# Tuning a minibinder against an addiction module antitoxin

The target is an addiction module antitoxin from Gammaproteobacteria, or possibly one domain of it.

Target sequence: MKSVPFKTSDHLKTRKDIVAYLNAALEDGEPAVLLEALRNVAQAKGGIAALAKTAGVSRESLYRTLSRRGNPKIDTVMALLRAMGLKLSIDQRKAA

Starting minibinder, 63 residues: MEVKEIVFQGGEFYGKDKNGNLKPLDIEELKKYMKILEKKQPDSPEFLVSKARMEVFYEKLKQ

Folding the sequences together gives this model.
């Protein structure tokens, strides 16, 4: 039934979907947008608690760091991406 | 105009058609086109990020 609220995490089913989403969030350029994207991916992959366990970071710290007002250190971002089976790569930004 | 994508540039939201033409959107138009794209292309990474941008920009989009 399509009357339920829309959840971004329901539309992130494959690794390809997740990669495309995170790369699009990086293309946007606003750090808060990337944080929102990371939260949605975490939700799609079993929640922030499960991701924290895999990444080897405190659940409480990760929850706060990925909040809308969080500012994760780069080490945290790298650990999260590794836990998701992903790596950072550098590419040219698209023209507007 | 048939909006295929919502883009954010210059501090404003625009609807973008298939030809690349941009039309600035006020908040009511933005909500309208977000709902349309939500039904048409809910899996599109561009749409999903525009939704995240709208939420970040307006804080409480449903208030």

The site on the target combines a largely hydrophobic patch (Phe6, Thr8, His11, Ala20, Tyr21, Ala24) with an acidic stretch (Asp28, Glu30, Glu36) around Ala32 and Val33. Arg68 and Arg69 lie in a nearby loop. The binder meets this surface mainly with its second helix and the preceding loop. All structures and binding outcomes here are computed, and none is measured.

Each step is compared with the parent, the best design so far. Substitutions are always in the binder.

## The hydrophobic patch and the acidic stretch

Next to the parent, the L48A+R53E+E55K variant is predicted to bind far worse, with no reliable placement on the target. Binder Leu48 normally rests against target Phe6, Thr8 and Tyr21, while binder Arg53 forms a salt bridge with target Asp28. Shrinking the first and reversing the charge of the second could each be responsible.

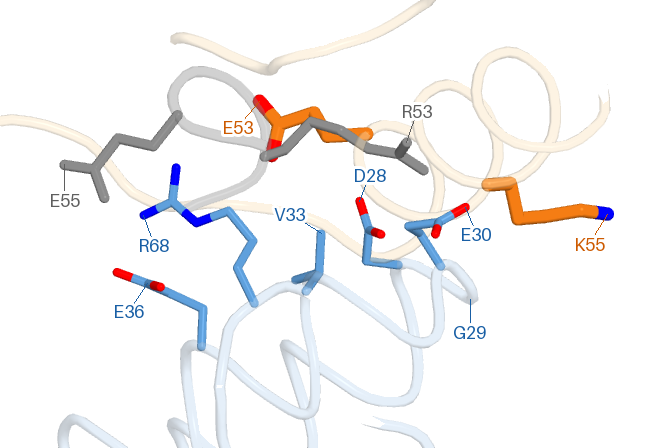
R53E and E55K laid onto the parent's pose near target Asp28, Glu30 and Glu36, with old side chains gray, new ones orange and target residues blue. Throughout, dashed lines are the polar contacts of just the one model drawn; the description keeps to bonds found in a majority of the models.

The D43V+E46M+L48E variant shows sharply reduced binding in the prediction, and its pose is uncertain. Valine cannot keep the side-chain hydrogen bond from binder Asp43 to target His11, and glutamate at 48 brings a charge to a greasy patch. Binder Glu46 has no lasting contact to lose.

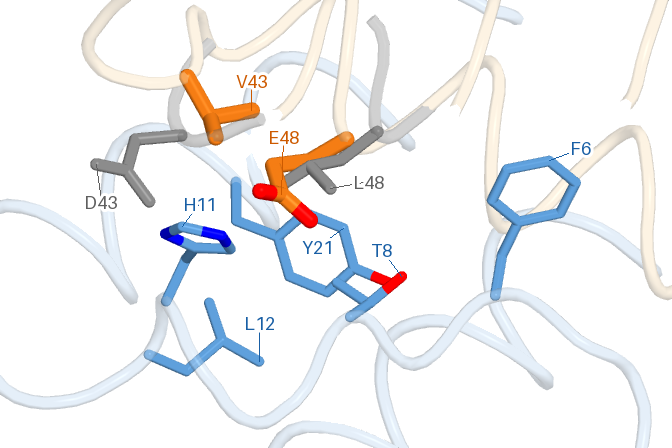
L48E and D43V beside target Phe6, His11 and Tyr21.

With P42Y+L48I, affinity is expected to fall steeply, and no dependable complex emerges. Isoleucine is hydrophobic but branches closer to the backbone than leucine, so shape may matter. Alternatively, tyrosine may not fit where the binder's loop residue Pro42 meets target Phe6 and His11.

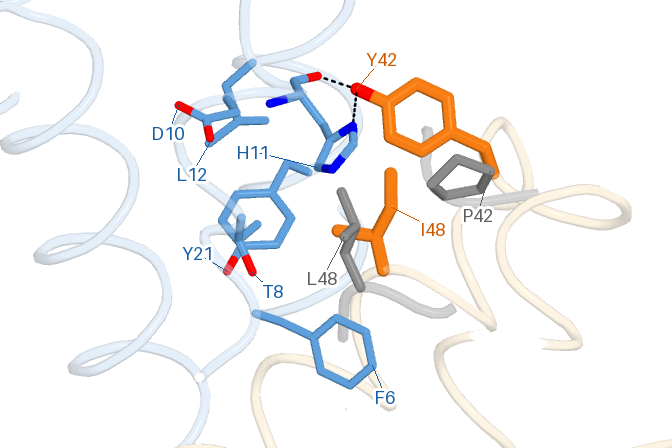
L48I and P42Y near target Phe6, His11 and Tyr21.

For V7I+R53E, the predicted effect is strongly unfavorable, again without a settled pose. Binder Val7, in the first strand, has no stable target contact, which points to Arg53. Glutamate there would probably be repelled by target Asp28 and Glu30.

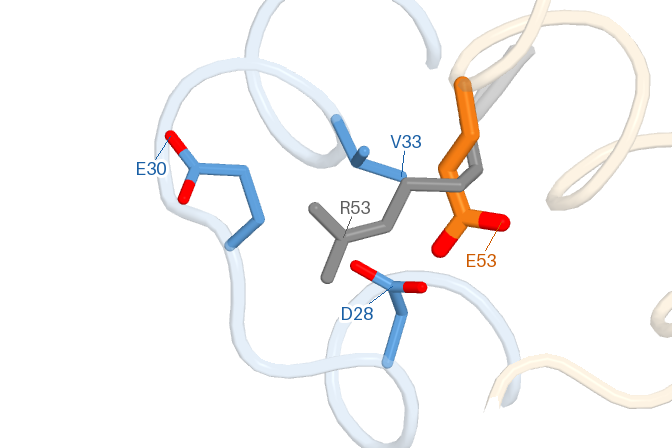
R53E overlaid on the parent's pose, with target Asp28, Glu30 and Val33.

The expected effect of A52I+R53F+E55I on affinity is highly detrimental, and the binder cannot be placed with confidence. Phenylalanine gives up the salt bridge to target Asp28, while the isoleucines bring nonpolar bulk toward target Glu36. This acidic surface seems a poor partner for so much grease. The starting design remains the parent.

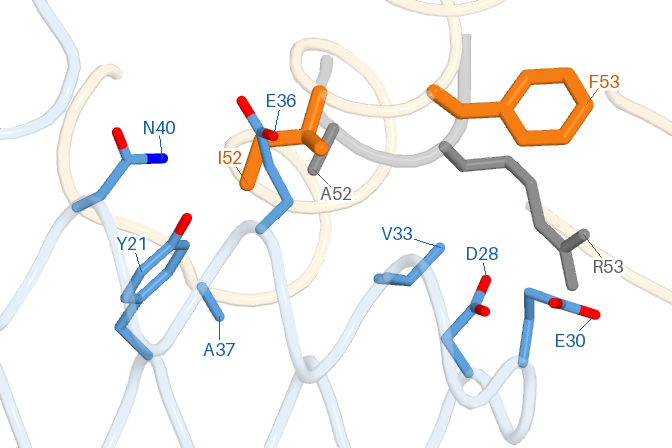
R53F and A52I on the parent's pose, near target Asp28, Val33 and Glu36.

## Along the second helix and its approach

The next step is E46K+V49A+E59D, and the predicted outcome is an improvement. Binder Asp59 forms a salt bridge with target Arg68, which glutamate only grazed. Binder Ala49 keeps just target Ala24, where valine also reached Tyr21, Ala25 and Asp28, and binder Lys46 finds no regular partner. The new charge pair or an easier fit may help, though neither is tested alone. This variant becomes the parent.

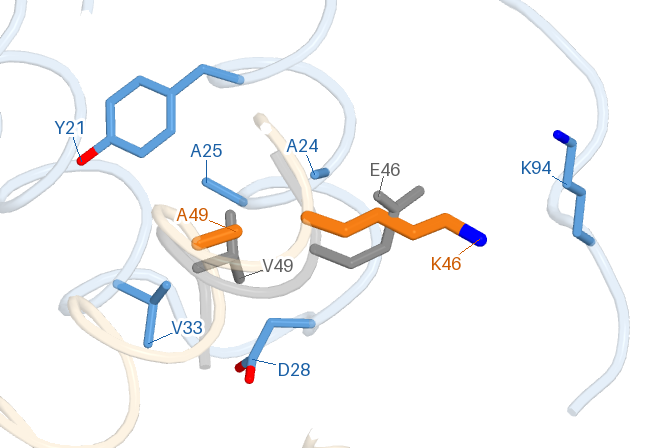
V49A and E46K near target Tyr21, Ala24, Ala25 and Asp28.

Against this parent, E38R+P45L+K51R is modelled to bind far worse, leaving no trustworthy pose. Binder Glu38, in the first helix, and Lys51 both lean on target Phe6, while binder Pro45 sits against target Ala20. Every replacement is larger, so crowding is plausible.

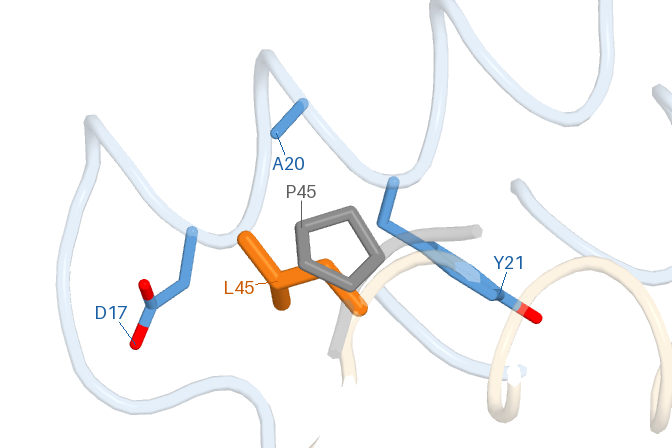
P45L beside target Asp17, Ala20 and Tyr21.

The E12K+E55D+K60R variant shows improved predicted binding and is carried forward. Binder Arg60 retains lysine's salt bridge to target Glu30, binder Val56 gains contact with target Glu36, and position 12 stays off the interface. Yet binder Asp55 loses the bridge that Glu55 makes to target Arg68 in the parent, and lies near the like-charged Glu36. The contacts do not clearly explain the gain.

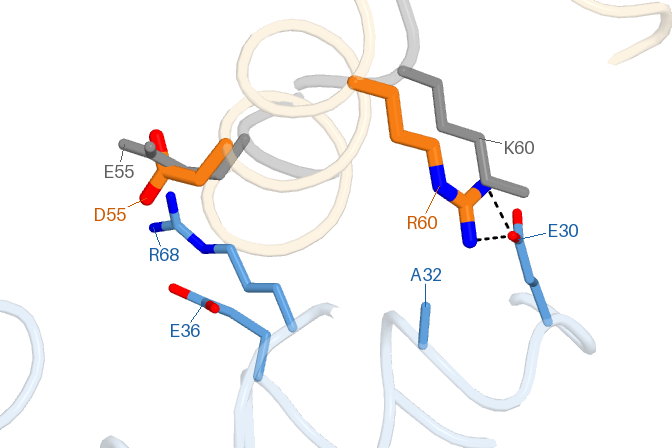
E55D and K60R with target Glu30, Glu36 and Arg68.

With E38R+K46F+Q63K, affinity is expected to decrease. Binder Arg38 still touches target Phe6 and binder Phe46 settles against target Ala24, but position 63 loses its faint contact with target Arg69. Although some contacts appear elsewhere, binder Pro42 leaves target His11, and binder Arg53 loses a salt bridge that it makes to target Glu30 in the parent. These losses may outweigh the added packing.

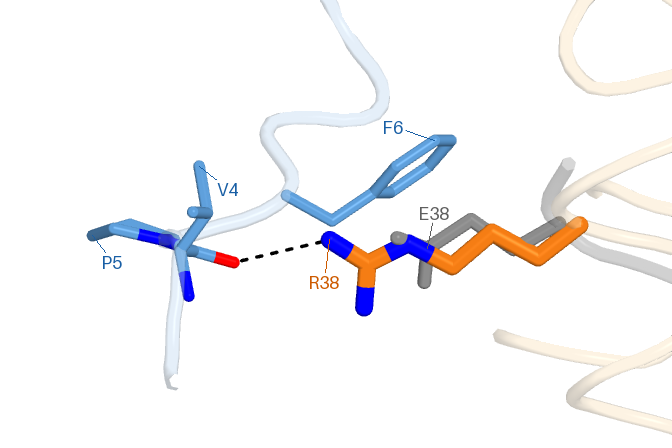
E38R beside target Val4, Pro5 and Phe6.

For R53E+D55K+V56S, the prediction is strongly unfavorable, with no well-defined complex. Lysine at 55 might suit target Glu36, but binder Glu53 would again face acidic residues. Serine also removes the hydrophobic surface that binder Val56 offers target Ala32 and Val33.

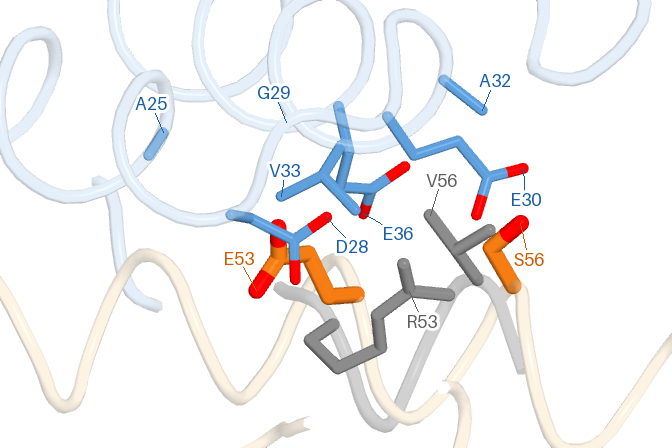
R53E and V56S laid onto the parent's pose, near target Asp28, Glu30, Ala32 and Val33.

The computed effect of P42Y+L48K on affinity is severely detrimental, and the docking is unresolved. Lysine would put a charge where binder Leu48 nestles among target Phe6, Thr8, His11 and Tyr21. Tyrosine at 42 may again share the blame.

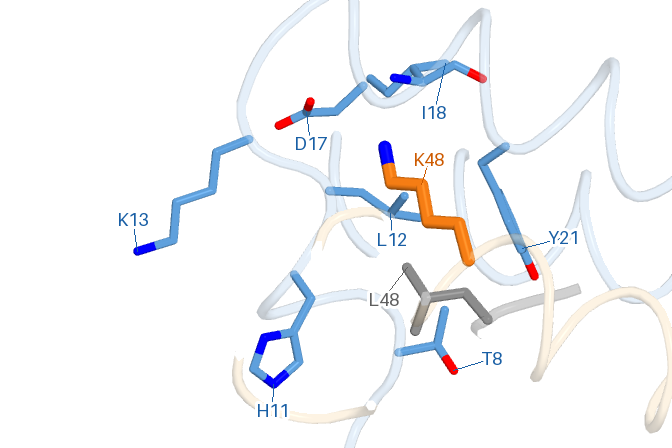
L48K on the parent's pose, among target Thr8, His11, Leu12 and Tyr21.

Another step introduces A49R+A52K, and predicted binding declines steeply, without a credible pose. The binder's alanines lie against target Ala24 and Glu36, respectively. Positive charges look attractive near the acidic stretch, but there is probably too little room for such long side chains.

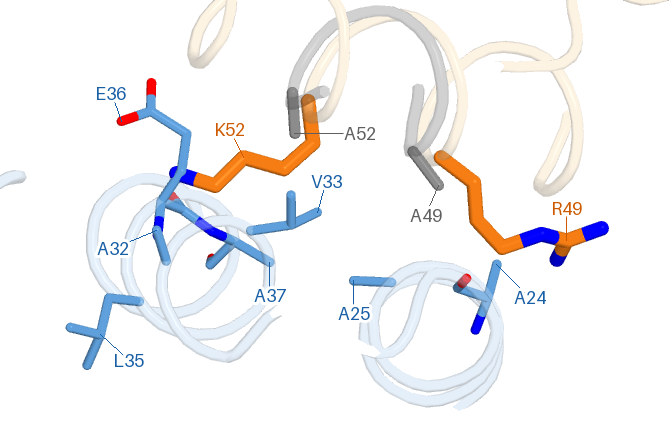
A52K and A49R overlaid on the parent's pose, near target Ala24, Val33 and Glu36.

## Behind the contact face

Compared with the parent, S50A+Y58F is predicted to bind better, and both substitutions are kept. Neither position on the second helix holds a target contact before or after. Alanine's preference for helices could steady the binder, but the contacts offer no explanation.

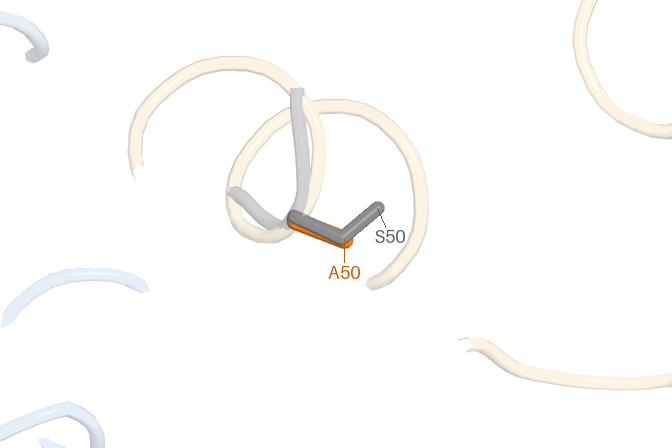
S50A, with no target residue close enough to draw.

The P24L+K62N variant shows improved modelled binding and becomes the parent. Binder position 24 is in the third strand and 62 is near the end of the second helix. Neither engages the target consistently in either design, so any benefit is presumably indirect.

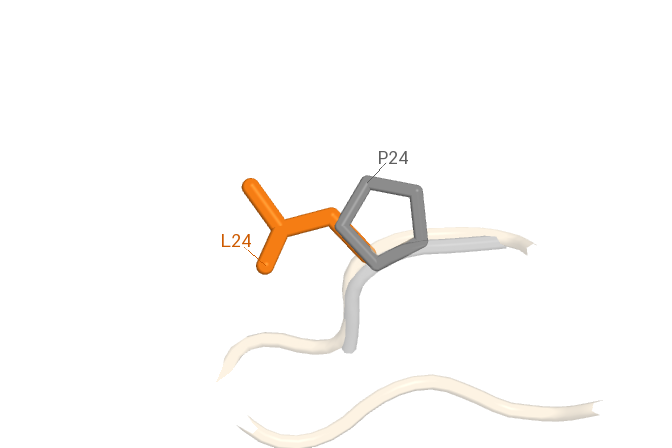
P24L, with no target residue within drawing range.

With G15A+N19D, affinity is expected to stay about the same, so the parent is retained. These binder positions, in the second strand and a loop, make no sustained target contact with either the old or new residues.

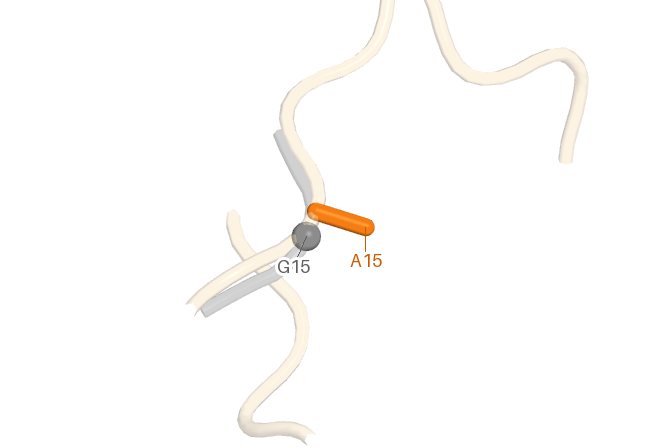
G15A, with no target residue near enough to show.

## The helix face opposite target Tyr21

For P45K+A49V+A52T, the predicted effect is strongly unfavorable, despite new contacts. Binder Lys45 forms a salt bridge with target Asp17, binder Val49 regains target Tyr21 and Ala25, and binder Thr52 hydrogen-bonds to that tyrosine. However, binder Arg53 loses its bridge to target Glu30. The added bulk may shift the helix out of its preferred seat, and the variant is dropped.

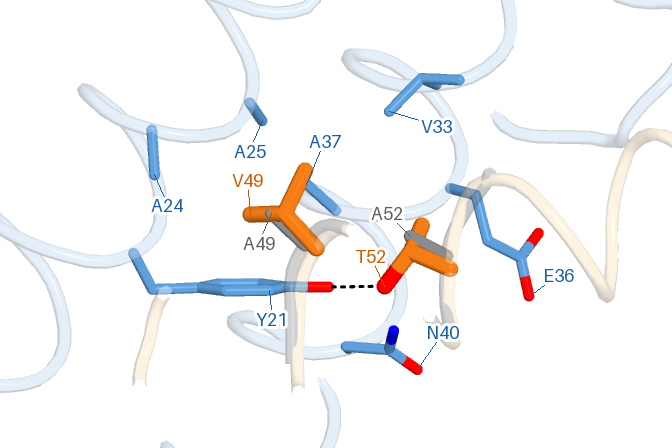
A49V and A52T near target Tyr21, Ala24, Ala25 and Glu36.

## What the target wants

The best design carries E12K+P24L+E46K+V49A+S50A+E55D+Y58F+E59D+K60R+K62N. It is predicted to bind far better than the start, with a confidently modelled interface.

Final sequence: MEVKEIVFQGGKFYGKDKNGNLKLLDIEELKKYMKILEKKQPDSPKFLAAKARMDVFFDRLNQ

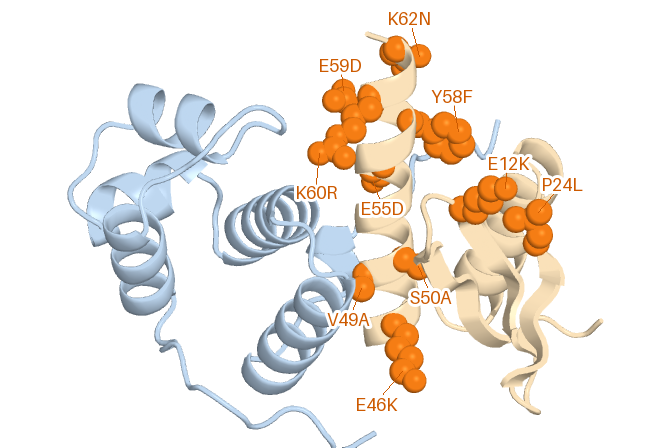
The final complex, with the target pale blue, the binder pale orange and side chains that differ from the start as orange spheres.

The predictions favor leucine at binder position 48, against target Phe6, Thr8, His11 and Tyr21. Around it, binder Glu38, Pro42, Phe47 and Lys51 enclose target Phe6, and binder Asp43 hydrogen-bonds to target His11. Compact residues appear to suit binder positions 45, 49 and 52, with valine at 56 covering target Ala32 and Val33.

They also favor matched charges: binder Arg53 with target Asp28 and Glu30, binder Arg60 with target Glu30, and binder Asp59 with target Arg68 and Arg69. Substitutions away from the interface can improve predicted binding too.

The modelled outcomes argue against replacing binder Leu48 or Arg53, or adding bulk at 42, 45, 49 and 52, even when it creates contacts. Because every step combines substitutions, these preferences for individual positions remain inferences.